The target is the small ribosomal subunit protein bS6 from Eubacteriales: MNQYEIALVVSAQLTDEDRAAVVEQVKNYIVKYEGTIVEVEEWGKRRLAYEIRKQNEGYYYFIKAQSNPTMPVELEKNLRIMMETVLRYLIVREGE

The starting binder is a nanobody of 124 residues: QVQLVESGGGLVQAGGSLTLSCVASGRTSSVHIMGWFRQAPGKEREFVAAILLAFGLPNYADSVKGRFTISRDDAKNTVYLQMNSLKPEETAVYYCAAVRRLKFDTSESYYDYWGQGTQVTVSS

Co-folded model of the target and the binder:
């Protein structure tokens, strides 16, 4: 079992409800691929360092998860097709 | 191994400005957050500012918001701390710090890599 950190920048153009649904969908993917959610931290709306999809702001989420190495690979495949709602993401293994 | 080297410290008058830089070398691709701490004589090392490198997202201690700016050079492994409106109580050794995690944290024990420090002296 490895520890992973997932950073998400979610579109500020979504309603609060739709944004929450996006975050839940990401968490559901983590669980689908046999990951366990350890922690979710919300940093709120922040100005982006540069414009992404005509947006200057985004909502930041940090998720710590525990899983085997298959989960981050499969999660990334799903995140890549969510780019209208997830503006940026990063997945890193703790200790690497 | 990650090595951090600070520069830009010195003597400045109160109300003045100074820019610190920190150059990272070694296995830097795994470094996600770089930041600055400071230690005044007889005091604990305290958090000043940090930046999440991949996103360019800064985080500041309340005491420096609006006066200090942390930034990165996308073309270099370098982080800068622009310090404006300096106060005598900000006299300290300023340390660059780095960590291989994505979450911000203000505790010094959270950071794995440290520079040797650069002295900043703000005269009244």
């Amino acid at each position: 079992m490895n520890q992973y950190e997932i950073a998400l920048v979610v579109s500020a153009q979504l309603t609060d409800e739709d944004r929450a649904a996006v975050v839940e969908q990401v968490k559901n993917y983590i669980v689908k691929y046999e990951g366990t959610i350890v922690e979710v931290e919300e940093w709120g709306k922040r100005r982006l360092a540069y414009e992404i999809r005509k947006q200057n702001e985004g909502y930041y989420y940090f998720i710590k998860a525990q899983s085997n190495p298959t989960m981050p690979v499969e999660l990334e495949k799903n995140l890549r097709i969510m780019m209208e709602t997830v503006l940026r993401y990063l997945i890193v293994r703790e200790g690497e | 191994q990650v090595q951090l080297v600070e520069s830009g410290g010195g003597l400045v008058q109160a109300g003045g400005s100074l820019t610190l830089s920190c150059v990272a070398s070694g296995r830097t691709s795994s470094v996600h957050i770089m930041g600055w701490f400071r230690q005044a004589p007889g005091k604990e090392r305290e958090f000043v500012a940090a930046i999440l490198l991949a996103f360019g997202l800064p985080n500041y201690a309340d005491s420096v918001k609006g006066r200090f700016t942390i930034s990165r050079d996308d073309a270099k492994n370098t982080v800068y701390l622009q310090m404006n409106s300096l106060k005598p109580e900000e006299t300290a050794v300023y340390y660059c710090a780095a960590v291989r995690r994505l979450k911000f944290d203000t505790s010094e024990s959270y950071y794995d890599y440290w520079g040797q420090g650069t002295q900043v002296t703000v005269s009244s």

The site lies mostly on the target's strands. It combines nonpolar and aromatic residues (Ala7, Val9, Trp43, Tyr60, Phe62, Tyr89, Leu90, Val92) with acidic ones (Glu5, Glu39, Glu41) and basic ones (Arg46, Arg88), while loops add Ala49, Glu94 and Glu96. Numbering runs sequentially along each chain, without an antibody scheme. Every structure and outcome here is a computed prediction, untested by experiment.

With the starting nanobody as the running best, what does L57H in CDR2 do? Predicted binding is sharply reduced. The binder's Leu57 lies against target Trp43, Arg46 and Tyr60, and with histidine there the calculation finds no reliable binding arrangement. A flat, polar ring is probably a poor substitute for leucine against these largely aromatic neighbors.

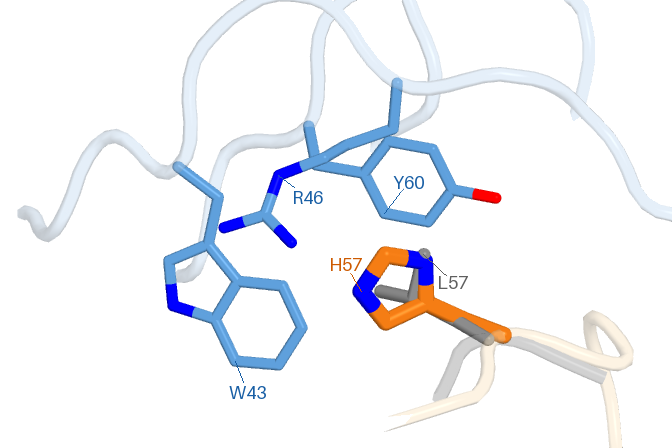
Close-up of L57H, with the old side chain in gray, the new one in orange, and target Trp43, Arg46 and Tyr60 in blue. In every panel, a dashed line is a polar contact in that particular model; only those that persist from model to model count as bonds in the text.

How does L102F in CDR3 fare? It is strongly disfavored by the calculation. The binder's Leu102 hydrogen-bonds through its backbone to target Glu5 and nestles among Glu5, Phe62, Leu90 and Val92. With phenylalanine, the complex cannot be modelled with confidence. Both side chains are hydrophobic, so the likely difficulty is the ring's size and shape.

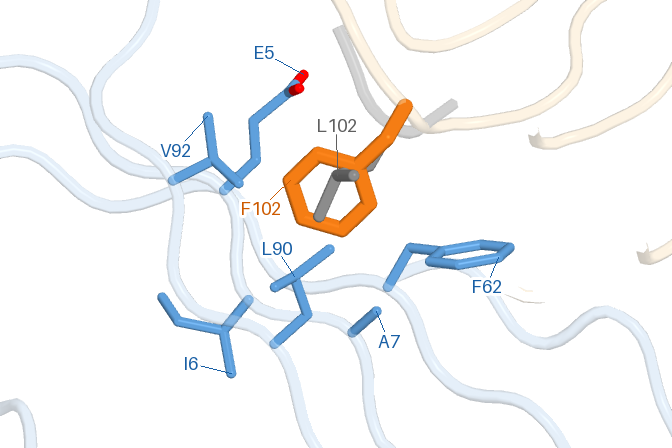
Close-up of L102F with target Glu5, Ile6, Ala7, Phe62, Leu90 and Val92.

What happens when F55M puts a flexible chain in place of a CDR2 ring? The design comes out behind in the prediction. The binder's Phe55 sits among target Ala7, Val9, Tyr60, Arg88, Tyr89 and Leu90. Methionine trades Leu90 for Leu8 and adds a backbone hydrogen bond to Tyr60, but the nanobody shifts. CDR2 gains contacts with target Ala49 and Tyr50, while CDR3 loses Leu102's hydrogen bond to target Glu5 and Lys103's salt bridge to target Glu39. Gains in one loop apparently fail to repay losses in the other.

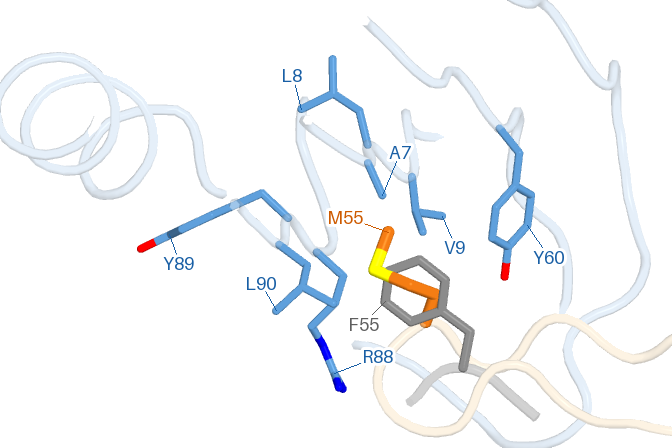
Close-up of F55M with target Ala7, Leu8, Val9, Tyr60, Arg88, Tyr89 and Leu90.

And R100Y, in CDR3? Predicted binding is reduced. The binder's Arg100 only grazes target Glu5 and Glu96, and tyrosine makes no lasting contact. The positive charge may help near these acids even without a salt bridge.

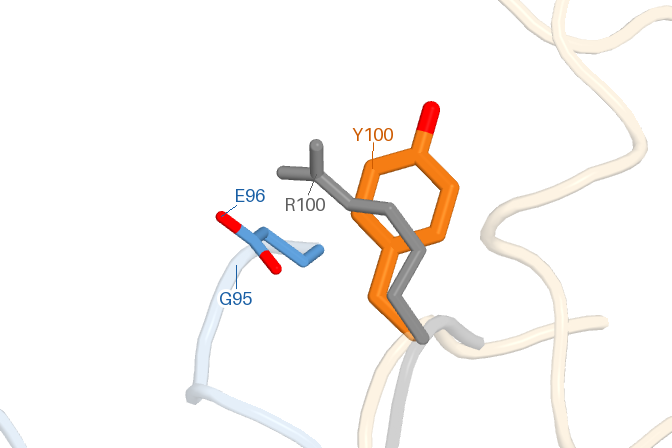
Close-up of R100Y with target Gly95 and Glu96.

One position along, what comes of R101W? The design falls far behind in the prediction. The binder's Arg101 lies near target Lys64, a like charge, and tryptophan removes that pairing and rests against target Glu94. These contacts do not explain the loss. Arginine may suit the generally acidic surroundings or support the loop's shape.

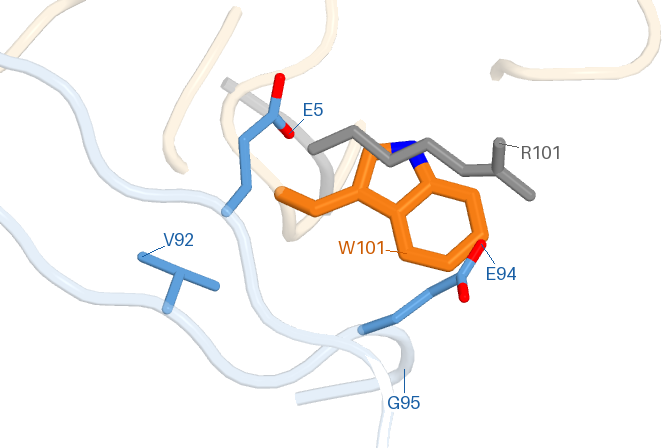
Close-up of R101W with target Glu5, Val92, Glu94 and Gly95.

What does S30R bring to CDR1? Predicted binding is essentially unchanged. The binder's Ser30 just brushes target Glu96, whereas arginine packs against it without forming a salt bridge. Binder Asn59 also meets target Trp43. Extra contact at this probably exposed edge seems to be worth little, and serine stays.

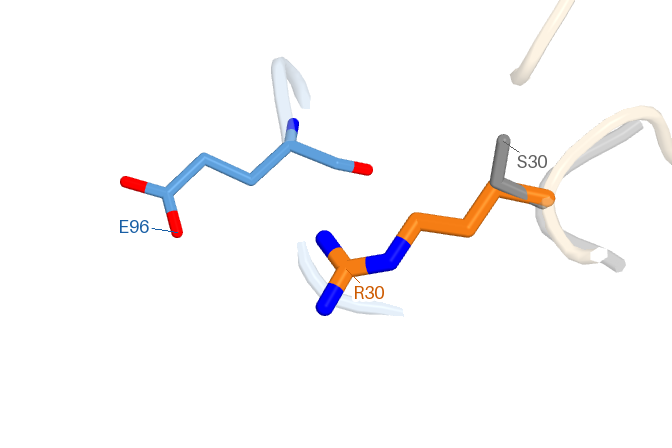
Close-up of S30R with target Glu96.

How does the CDR2 replacement F55L compare? It is disfavored by the calculation. Leucine keeps target Ala7, Val9 and Tyr89 and makes a backbone hydrogen bond to Tyr60, but no longer packs against Tyr60, Arg88 or Leu90. The nanobody shifts, with the same gains at target Ala49 and Tyr50 and the same CDR3 losses as with methionine. Binder Ala54 also loses its backbone hydrogen bond to target Arg88. Hydrophobicity alone seems insufficient to hold the original placement.

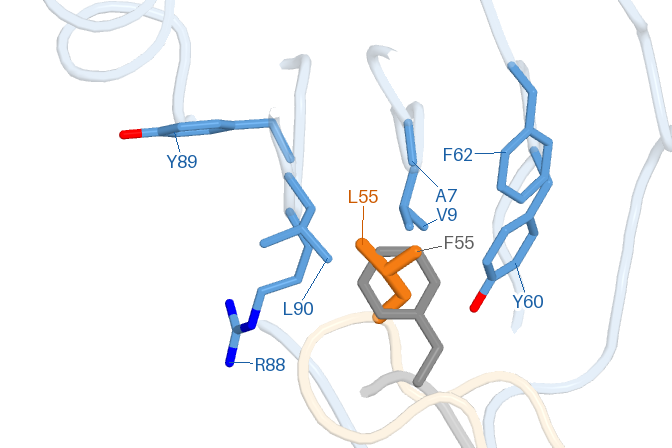
Close-up of F55L with target Ala7, Val9, Tyr60, Phe62, Arg88, Tyr89 and Leu90.

What follows when F104P puts proline into CDR3? Predicted binding is improved, and this design becomes the running best. Proline rests on target Trp43, as phenylalanine did. Elsewhere, binder Leu57, Asn59 and Arg101 gain contact with target Phe62, Trp43 and Glu5, respectively, although binder Lys103 loses its salt bridge to target Glu39. Proline stacks well on aromatic faces and restricts the backbone, so it may steady the loop while letting neighbors settle closer.

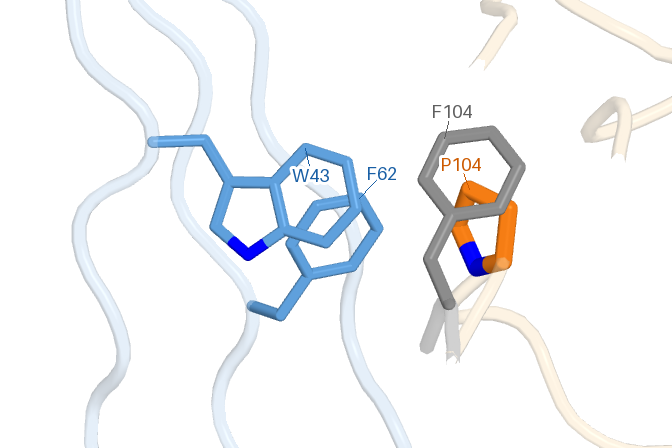
Close-up of F104P with target Trp43 and Phe62.

With Pro104 carried forward, what is the effect of L102E? Predicted binding is greatly reduced. The binder's Leu102 now touches target Ile6 and Ala7 as well as its earlier partners, while the glutamate design yields no dependable complex. Burying a negative charge among nonpolar residues and beside target Glu5 is probably costly. Taken with phenylalanine, this suggests that both shape and nonpolar character matter here.

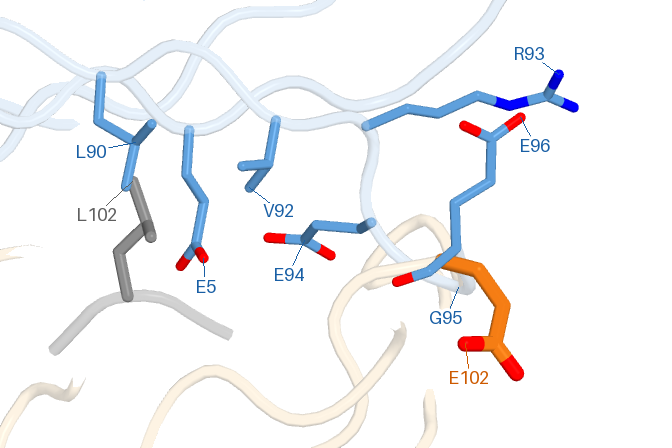
Close-up of L102E, laid onto the earlier design's pose, with target Glu5, Leu90, Val92, Arg93, Glu94, Gly95 and Glu96.

What about its neighbor, with K103S? This design comes out behind in the prediction. The binder's Lys103 stretches along target Glu41, Trp43 and Phe62 and forms a salt bridge with Glu41. Serine offers only a backbone hydrogen bond to target Glu5, and binder Arg101 and Leu102 lose packing on target Glu5 and Ile6, respectively. Lysine appears to serve twice, through its hydrocarbon stem and its charged tip.

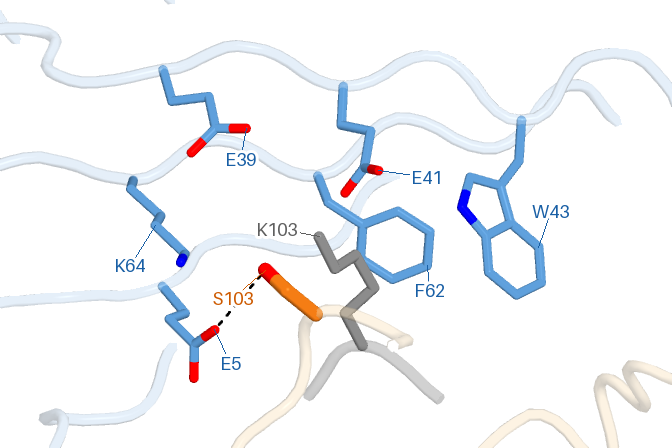
Close-up of K103S with target Glu5, Glu39, Glu41, Trp43, Phe62 and Lys64.

Where does F55Q, an amide in CDR2, leave the design? It is heavily disfavored by the calculation. In place of Phe55's broad contact with the patch around target Val9 and Leu90, there is no trustworthy placement of the binder at all. Glutamine gives up both the ring and the nonpolar character, which may be why it fares worse than methionine or leucine.

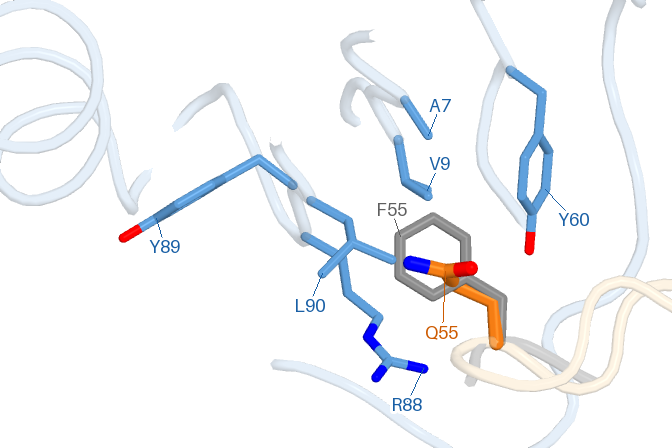
Close-up of F55Q, laid onto the earlier design's pose, with target Ala7, Val9, Tyr60, Arg88, Tyr89 and Leu90.

And if F55Y adds just a hydroxyl to the ring? Predicted binding is reduced. Tyrosine hydrogen-bonds to the backbone of target Tyr89 and Leu90 and keeps Val9, Tyr60, Arg88 and Leu90 as packing partners, but stops packing against Ala7 and Tyr89. The hydroxyl may displace the ring, and its bonds may not repay the cost of leaving water.

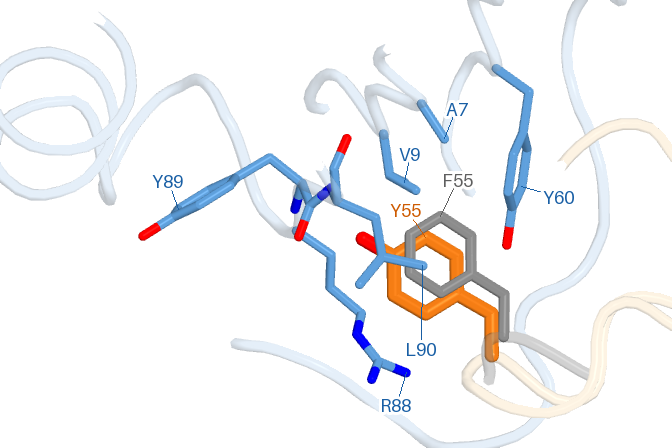
Close-up of F55Y with target Ala7, Val9, Tyr60, Arg88, Tyr89 and Leu90.

How does R101S play out in CDR3? It lands far behind in the prediction. In the running best, binder Arg101 packs against target Glu5, still near target Lys64. Serine hydrogen-bonds to Glu5, and binder Arg100 gains packing and a hydrogen bond at target Gly95. Again the contacts leave the loss unexplained. Since a bulky and a small neutral residue both do badly, arginine's charge or its role in the loop may be what matters.

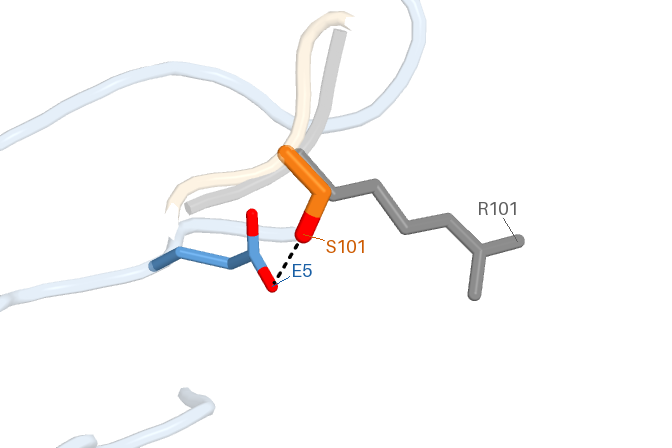
Close-up of R101S with target Glu5.

What does N59Y do in CDR2? It is favored by the calculation and takes over as the running best. The binder's Asn59 already touches target Trp43, and tyrosine plausibly covers it with a broader, aromatic surface. Binder Lys103 regains its salt bridge to target Glu39 and adds a backbone hydrogen bond to Glu5. In exchange, binder Leu57 leaves target Trp43 and Phe62, and binder Arg101 stops packing on Glu5, so the benefit may lie partly in this wider rearrangement.

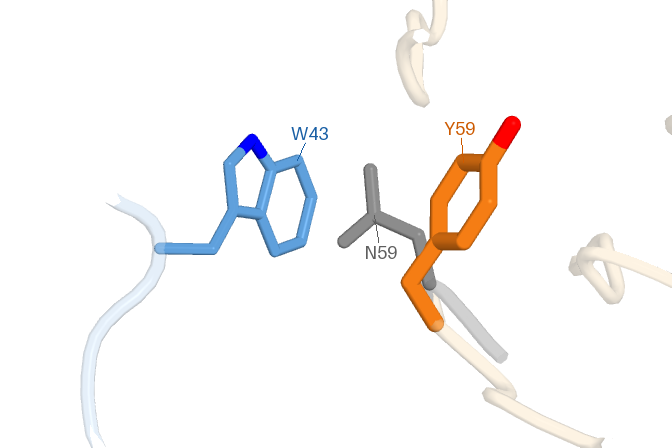
Close-up of N59Y with target Trp43.

With Pro104 and Tyr59 in place, how does A54K in CDR2 fare? Predicted binding is reduced. Lysine keeps the backbone hydrogen bond that binder Ala54 makes to target Arg88, and adds packing on target Leu90. No lost contact accounts for the result, though a positive charge near Arg88 and a nonpolar patch may be unwelcome.

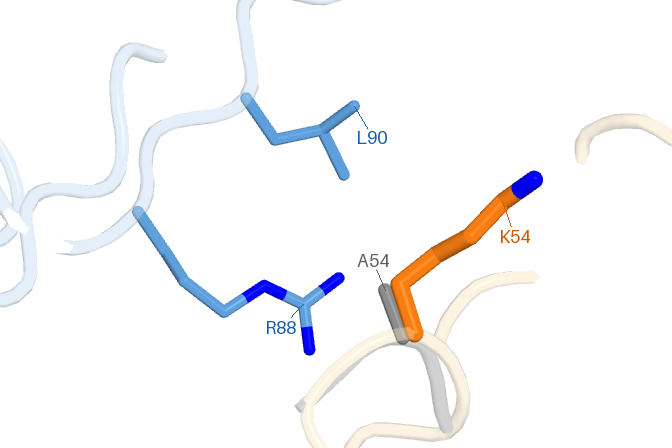
Close-up of A54K with target Arg88 and Leu90.

What does F55M do in this newer background? It comes out behind in the prediction. Relative to Phe55, methionine adds target Leu8 and Tyr89 and swaps packing on Tyr60 for a backbone hydrogen bond. CDR2 again picks up target Ala49 and Tyr50. However, binder Tyr59 leaves target Trp43, and binder Lys103 loses its hydrogen bond to target Glu5 and its packing on Phe62. As before, local gains come with losses across the interface.

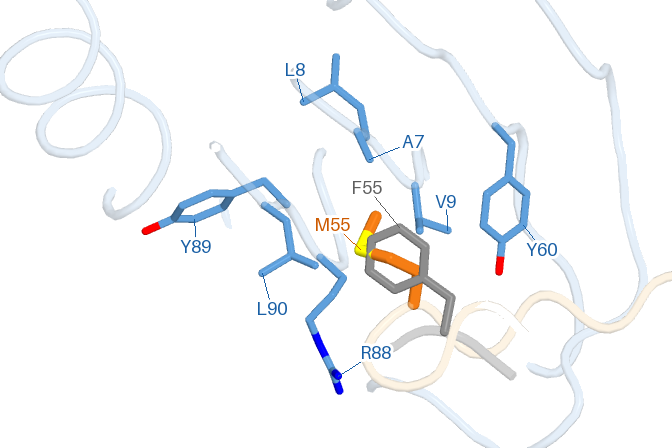
Close-up of F55M with target Ala7, Leu8, Val9, Tyr60, Arg88, Tyr89 and Leu90.

The best design overall is N59Y+F104P, which has a confidently modelled interface and greatly improved predicted binding over the start. Its sequence is: QVQLVESGGGLVQAGGSLTLSCVASGRTSSVHIMGWFRQAPGKEREFVAAILLAFGLPYYADSVKGRFTISRDDAKNTVYLQMNSLKPEETAVYYCAAVRRLKPDTSESYYDYWGQGTQVTVSS

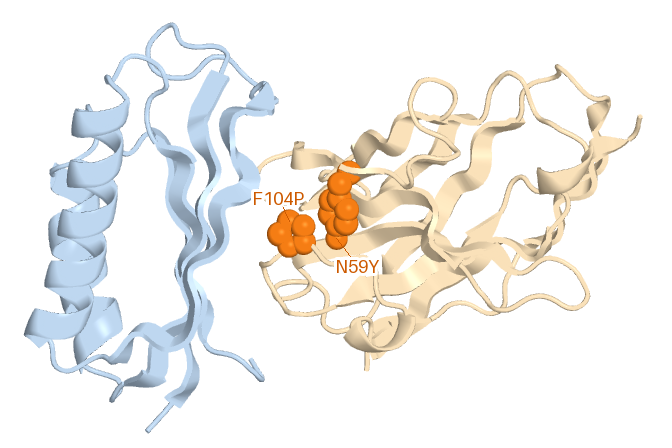
The whole final complex, with the target in pale blue, the binder in pale orange, and the side chains that differ from the start as orange spheres.

So what does this target want from a binder? The predictions favor well-fitted nonpolar side chains on its strands: phenylalanine at binder position 55 against target Ala7, Val9, Tyr60, Arg88 and Leu90, leucine at 102 against target Glu5, Leu90 and Val92, and leucine at 57 against target Arg46 and Tyr60. Around target Trp43, they favor tyrosine at binder position 59 and proline at 104. They also favor a basic CDR3, with Lys103 reaching target Glu39 and Glu41 and with Arg100 and Arg101 retained, though the arginines' role is less clear. Binder Ala54 supplies a backbone hydrogen bond to target Arg88, while position 30 accepts serine or arginine.

The predictions argue against polar or charged replacements at binder positions 54, 55, 57 and 102, a bulky ring at 102, flexible aliphatic chains at 55, and removing CDR3's positive charges. A new contact is best judged by what happens to the rest of the interface.